A tryptophan on a helix of the target, a DUF2857 domain-containing protein from Enterobacterales, marks the site where a 74-residue minibinder is modelled to sit. All structures here are computer-generated, and the effects on binding are predicted from them, not measured.

Target sequence: MCIIFLKVRFSIITCQIHRENLRLLLTRAKEVHRQNQMIERCLRLGASIDLLNQYFGMTSLEVSARRRLSGIRGNAGRSQRLSDVQQTELWYRWKEEGMPEPDDPDCLQIMVSCAEKMNVSLTTVWNSVQEWHRDGILNSADRGKYHAG

Starting binder sequence: MPPRRAMELSEEEVDALLAGDLSLVPDEAARVIFLARLFEFLRSQGGRRPSREARRRFLEEVMAEIGYVYRPAQ

Here is the predicted structure of the unmutated complex.
Amino acid sequence: MCIIFLKVRFSIITCQIHRENLRLLLTRAKEVHRQNQMIERCLRLGASIDLLNQYFGMTSLEVSARRRLSGIRGNAGRSQRLSDVQQTELWYRWKEEGMPEPDDPDCLQIMVSCAEKMNVSLTTVWNSVQEWHRDGILNSADRGKYHAG
Amino acid sequence: MPPRRAMELSEEEVDALLAGDLSLVPDEAARVIFLARLFEFLRSQGGRRPSREARRRFLEEVMAEIGYVYRPAQ
Repeated sequence: MCIIFLKVRFSIITCQIHRENLRLLLTRAKEVHRQNQMIERCLRLGASIDLLNQYFGMTSLEVSARRRLSGIRGNAGRSQRLSDVQQTELWYRWKEEGMPEPDDPDCLQIMVSCAEKMNVSLTTVWNSVQEWHRDGILNSADRGKYHAG
Repeated sequence: MPPRRAMELSEEEVDALLAGDLSLVPDEAARVIFLARLFEFLRSQGGRRPSREARRRFLEEVMAEIGYVYRPAQ
């Protein structure tokens, strides 16, 4: 009697350990899939090697291979000049999203959304955001009080 | 040529404009002009905080361009 109860108890604990390992594997697989989908969006939007390296750790060889597999050609990663109207639109979209720092996990998604909505390259958006951080529009201590969203 | 409107700005309102909050500028075309000049101005400052004199001269010039006369408020 005791041996049977101990075997059943041990089997239940082993089953729970296998369920937890399966859950962790499925969670990781979903994360990898989401990351690959985001990389593909970035590539189609004309992301530069520098952007893909910063957010995904991709080398230039990996970027070149991914561009070939996705059928991306020509001037991938090239920045565009924005008109004053386009730059104003990008600024207000960015401000509305809370002006995230480049190392904020939400920053890339916001840039991708801006690029899609405005039909401009992701490299153009990324260069604008980096310029704004470098040129100090966001360096004032008082600028934080206008972040409420 | 129509007369320009005076725009009296407190120090807080000046700080807001220089942070790119253009709610005080009601005309959409004027906002586009202001923001373009603001980015040029901040670029010229090389990421350093502008002096009060540089800020005043910038505001005098850009407000005149968009049809206002800048006046500091008390």

At the outset, the binder's second helix lays Val32, Leu35, Phe39 and Leu42 along a target surface that includes Val85, Thr88, Trp91, Trp132 and Ile137. Binder Gly20 hydrogen-bonds through its backbone to target Trp91, and binder Arg43 forms salt bridges with target Glu131 and Asp135. Every replacement is made in the binder, and each variant is compared with the parent sequence, the best design up to that point.

Suppose A36R is introduced into the binder: what happens to its binding? It is predicted to improve greatly. Ala36, on the second helix, only grazes target Asp84, whereas arginine lies against it and forms a salt bridge. The pose also shifts, and binder Leu22 comes to rest on target Tyr92. The new charge pair probably drives the gain, and A36R enters the parent sequence.

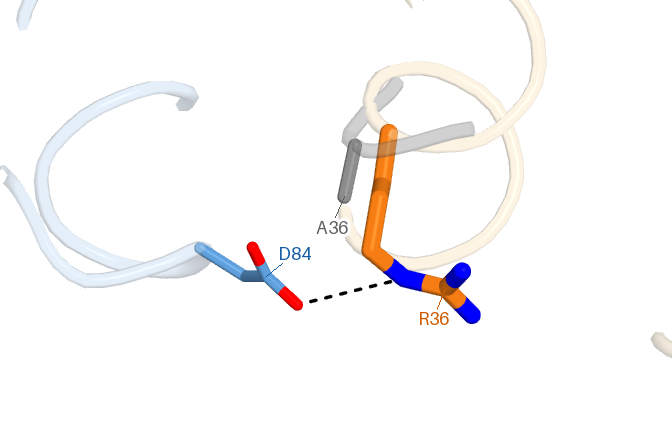
A36R beside target Asp84, with the old side chain gray, the new one orange and target residues blue. Throughout, dashed lines are the polar contacts of just the one model drawn; only those that persist from model to model count as bonds in the text.

True or false: the R49Q variant binds less tightly than the parent sequence? False; predicted binding is roughly equal. Binder Arg49 lies in a loop with no lasting hold on the target, and glutamine merely brushes target Arg143. The parent sequence is unchanged.

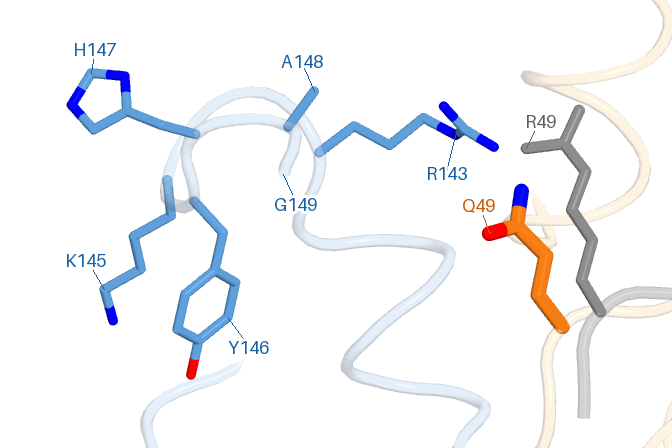
R49Q with target Arg143 and Lys145 through Gly149.

Is V32H an upgrade? No, it is a predicted downgrade. Histidine keeps this second-helix position against target Asp84, Val85 and Thr88 and adds a hydrogen bond to Thr88, while the backbone of binder Leu22 gains one to target Tyr92. These contacts do not explain the loss, though burying a larger, more polar side chain may cost more than the bonds repay. Val32 stays.

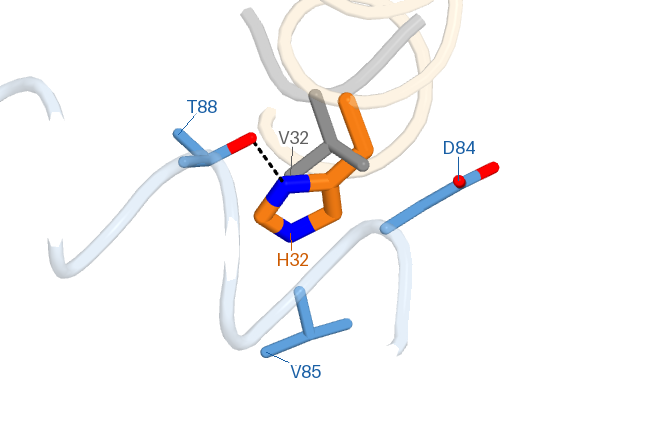
V32H with target Asp84, Val85 and Thr88.

Is the E12Q/G20I/R43S variant worth synthesizing if the goal is tighter binding? No, it is expected to bind far worse, and it cannot be placed reliably on the target. In the parent sequence, Glu12 on the first helix has no regular partner, the Gly20 loop bonds to target Trp91, and Arg43 pairs with target Asp135. Isoleucine may distort the loop and serine cannot form the salt bridge, but their effects cannot be separated.

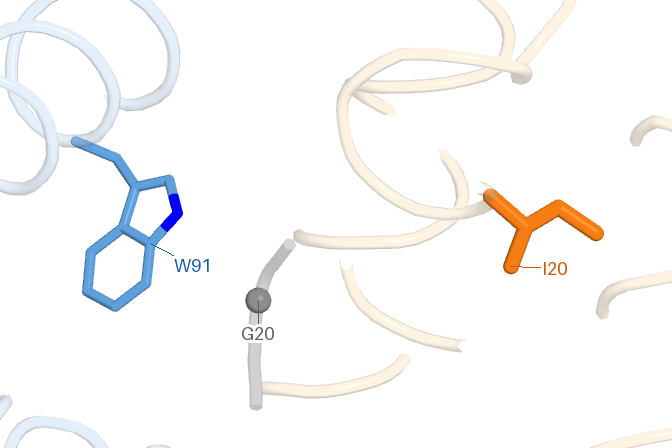
G20I overlaid on the parent's pose, with target Trp91.

How should the R49H variant rank against the parent sequence? The prediction puts them level. Neither arginine nor histidine engages the target consistently from this loop, so there seems little to gain or lose, and arginine remains.

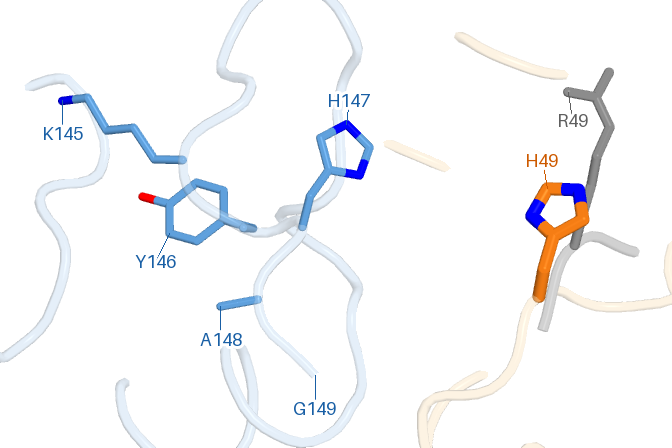
R49H with target Lys145 through Gly149.

Is R49K an upgrade over the parent sequence? No, it is modelled as a sideways move and is not kept. Lysine preserves the positive charge but likewise finds no stable partner. Together with glutamine and histidine, it suggests that charge matters little at binder position 49.

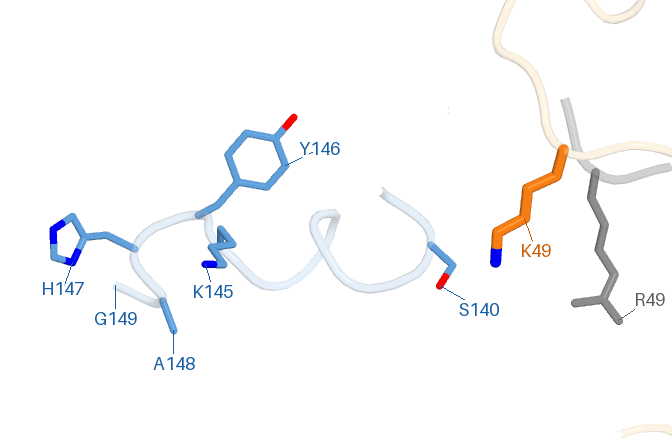
R49K with target Ser140 and Lys145 through Gly149.

Suppose the binder carries G47N: how does its binding respond? It is predicted to weaken. Gly47, in the loop after the binder's second helix, skims target Asp135, and asparagine extends that faint contact to Arg134 and Gly136 without gripping any of them. The contacts offer no clear cause; perhaps the loop benefits from the small size or flexibility of glycine, which is retained.

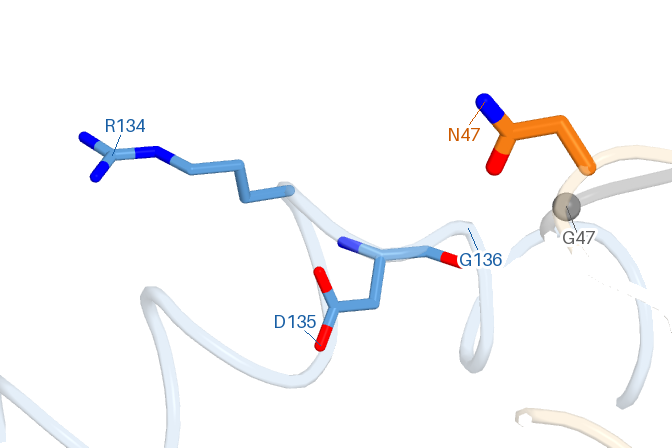
G47N with target Arg134, Asp135 and Gly136.

True or false: the L42Y variant binds less tightly than the parent sequence? False; it is predicted to bind far more tightly. Tyrosine rests on target Ile137 as leucine does, and binder Leu38, a turn earlier on the second helix, now presses on that isoleucine too. The broad ring plausibly helps the helix cover this nonpolar patch more fully. L42Y is carried forward with A36R.

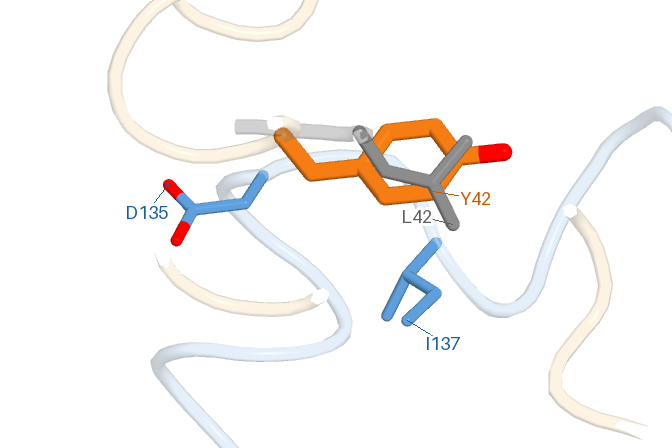
L42Y with target Asp135 and Ile137.

Is L22P/Y42L/R43S an upgrade? No, it is a large predicted downgrade, with no dependable binding pose. In the parent sequence, Leu22 lightly meets target Tyr92, Tyr42 covers target Ile137, and Arg43 leans on target Asp135, now without a salt bridge. Undoing the favorable tyrosine probably hurts, while proline may strain the loop and serine may be too short to reach the aspartate.

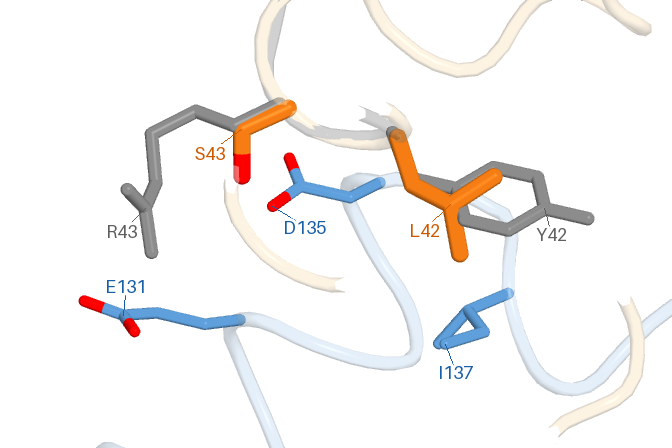
Y42L/R43S overlaid on the parent's pose, with target Glu131, Asp135 and Ile137.

Is the L18I/L22V/S23A variant worth making for tighter binding? Yes, likely so, since predicted binding improves. On the binder's first helix, position 18 trades a glancing contact with target Ile137 for one with Ser140. In the following loop, Val22 sits against target Tyr92 more firmly than leucine does, while position 23 stays uninvolved. Binder Glu28 also gains a hydrogen bond to target Tyr92, and binder Tyr42 reaches target Gly136. A closer fit around Tyr92 may be the reason, but no single replacement can be credited. All three join the parent sequence.

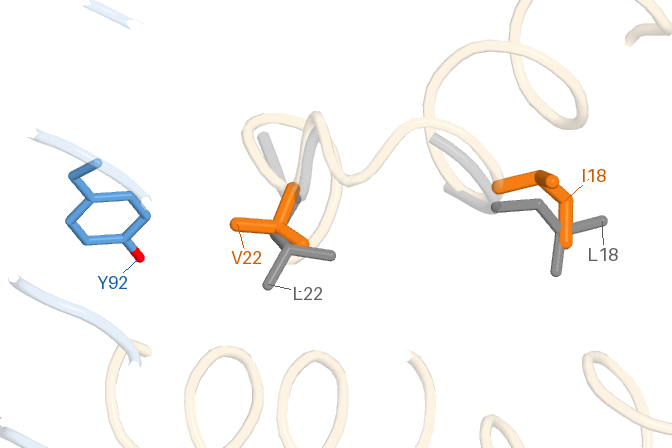
L18I/L22V with target Tyr92.

Where does the A16I/E28P/R49P variant rank against the parent sequence? It falls far below in the prediction, and no convincing complex emerges. Ala16 on the binder's first helix and Arg49 in its loop have no persistent contacts to lose, but Glu28 on the second helix bonds to target Tyr92. Proline cannot supply that side-chain bond and may disturb the helix, although the other replacements could also contribute.

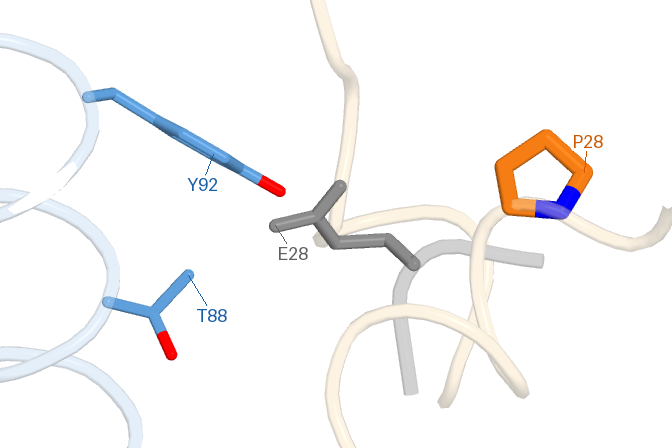
E28P overlaid on the parent's pose, with target Thr88 and Tyr92.

Is G20A/F39G/Y42Q an upgrade over the parent sequence? No, it is computed to be a severe downgrade, leaving the binder's placement uncertain. Binder Phe39 normally nestles among target Gln87, Trp91, Trp132 and Ile137, while binder Tyr42 covers target Gly136 and Ile137 and by now hydrogen-bonds to Ser140. Removing both rings probably hollows out the interface, and alanine at 20 may also unsettle the backbone bond to target Trp91.

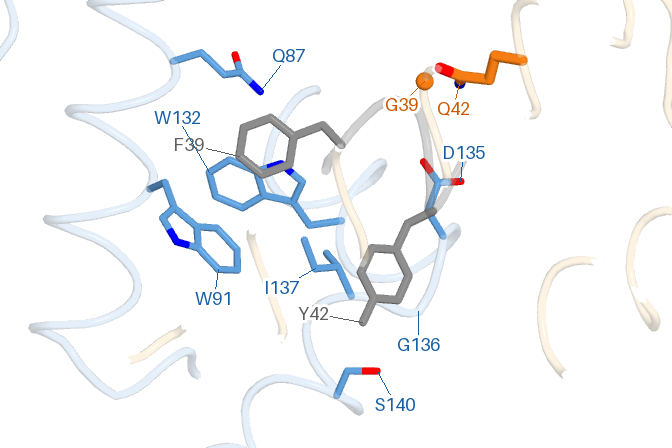
F39G/Y42Q overlaid on the parent's pose, with target residues including Trp91, Trp132, Ile137 and Ser140.

Suppose I18V/E28Q/L35E is introduced: what happens to binding? It is expected to weaken sharply, and the variant has no trustworthy pose. In the parent sequence, Ile18 only brushes target Ser140, and Glu28 makes a bond to target Tyr92 that glutamine could in principle keep. Leu35, however, lies on target Thr88 and Trp91. Burying a carboxylate there is the likeliest problem, though it is not tested alone.

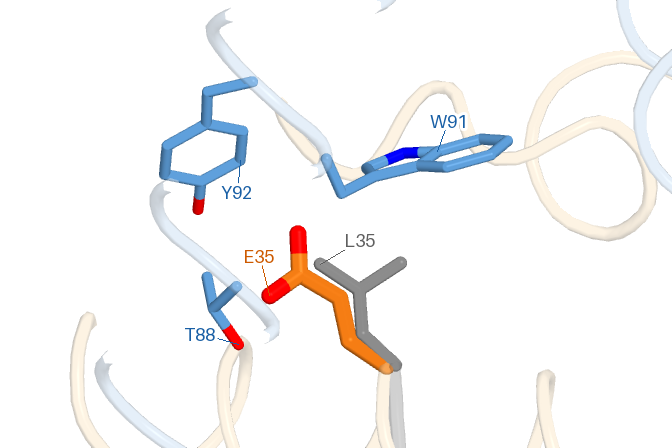
L35E overlaid on the parent's pose, with target Thr88, Trp91 and Tyr92.

True or false: the P2S/R36A/F39L variant binds less tightly than the parent sequence? True, its predicted binding is weaker. Binder position 2 has no regular target contact with either residue. Alanine at 36 gives up the salt bridge and only skims target Asp84 and Gln87. Leucine at 39 still meets target Gln87, Trp132 and Ile137 but loses Trp91, and the bond from binder Glu28 to target Tyr92 disappears. Any of these losses may contribute.

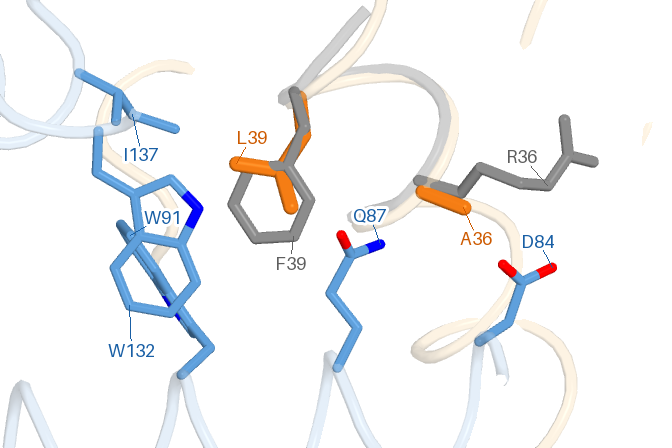
R36A/F39L with target Asp84, Gln87, Trp91, Trp132 and Ile137.

Is F39Y an upgrade? No, it is a steep downgrade in the model, with no reliable docking arrangement. The only addition is a hydroxyl on the ring that sits among target Gln87, Trp91, Trp132 and Ile137. The pocket presumably lacks either room or a hydrogen-bonding partner for it, and the binder keeps Phe39.

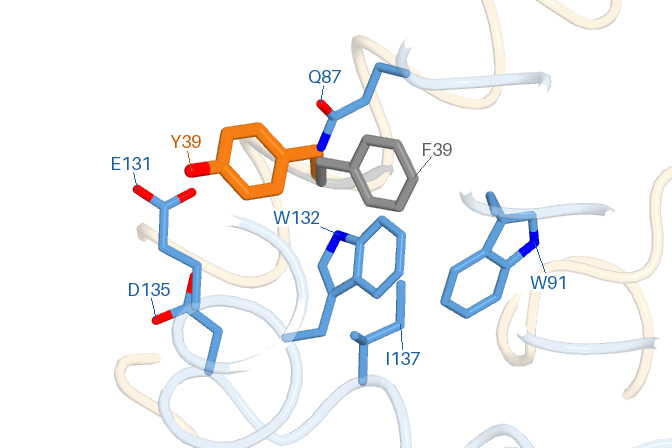
F39Y overlaid on the parent's pose, with target residues including Gln87, Trp91, Trp132 and Ile137.

Is the R43Y variant worth synthesizing for tighter binding? No, it is predicted to bind far worse, and its position on the target is unresolved. Binder Arg43 rests against target Asp135, near Glu131. Even without a salt bridge, a flexible, positive side chain probably suits that acidic edge better than a rigid, neutral ring. The poor showing of both R43S-containing variants agrees, though each has other replacements.

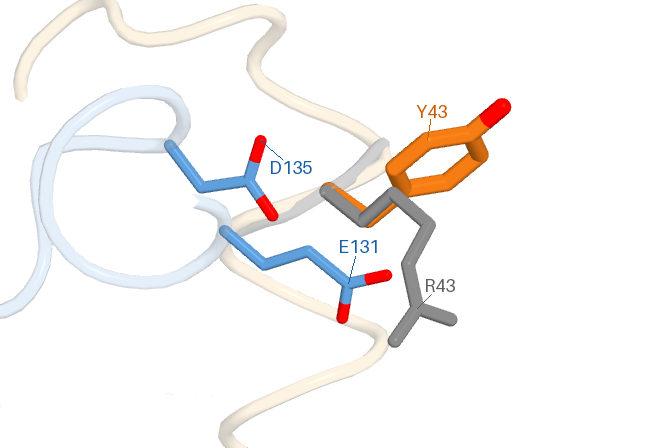
R43Y overlaid on the parent's pose, with target Glu131 and Asp135.

How should the A19S variant rank against the parent sequence? It is about level in predicted binding. Serine, on the binder's first helix, keeps the backbone hydrogen bond to target Lys95 and adds a bond to target Ser140. The new bond may merely replace one with water, and alanine stays.

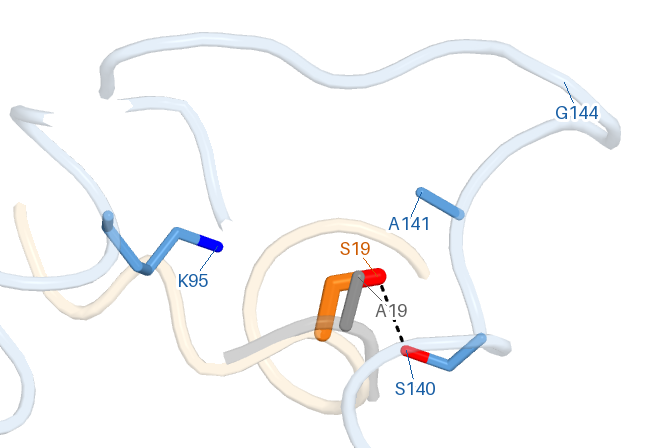
A19S with target Lys95, Ser140, Ala141 and Gly144.

Is E28I an upgrade over the parent sequence? No, it is a predicted downgrade. Binder Glu28 hydrogen-bonds to target Tyr92, whereas the isoleucine side chain cannot and finds no lasting contact instead. Losing that polar link probably explains the decline, and glutamate is retained.

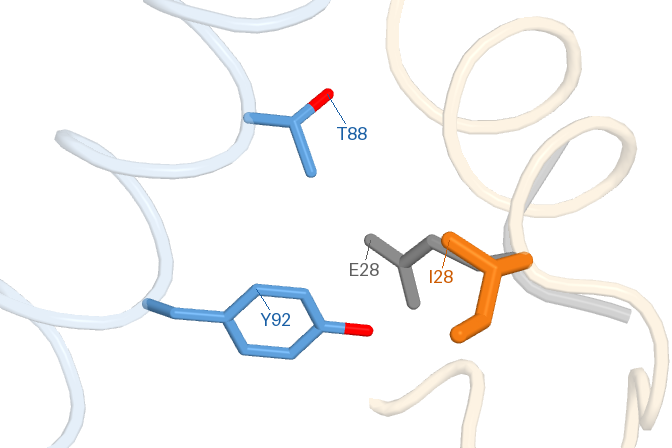
E28I with target Thr88 and Tyr92.

The best design overall carries L18I/L22V/S23A/A36R/L42Y. It is predicted to bind far better than the starting binder, and its interface is modelled with confidence.

Final binder sequence: MPPRRAMELSEEEVDALIAGDVALVPDEAARVIFLRRLFEFYRSQGGRRPSREARRRFLEEVMAEIGYVYRPAQ

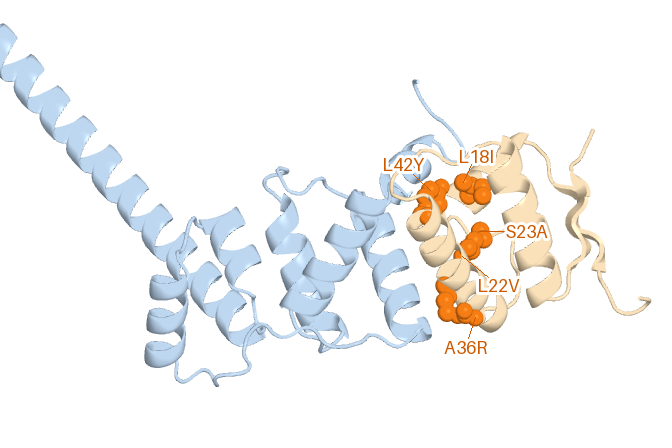
The whole final complex, with the target pale blue, the binder pale orange and side chains that differ from the start as orange spheres.

Against this target, the predictions favor a binder helix with a closely fitted, largely nonpolar face. It offers a compact valine at 32 to target Val85 and Thr88, leucine at 35 to Thr88 and Trp91, and phenylalanine at 39 to the pocket lined by Trp91 and Trp132. Leucine at 38 and tyrosine at 42 cover target Ile137. Arginines at 36 and 43 meet the flanking acids, target Asp84 and Asp135. Binder Val22 and Glu28 give target Tyr92 a nonpolar neighbor and a hydrogen-bonding partner, while the backbones of binder Ala19 and Gly20 bond to target Lys95 and Trp91.

The predictions argue against histidine at binder position 32, tyrosine at 39 or 43, isoleucine at 28 and asparagine at 47, and less certainly against a charge at 35. Position 49 tolerates several polar side chains without benefit. An extra hydrogen bond does not by itself promise better predicted binding, which appears to depend more on a snug nonpolar core bordered by complementary charges.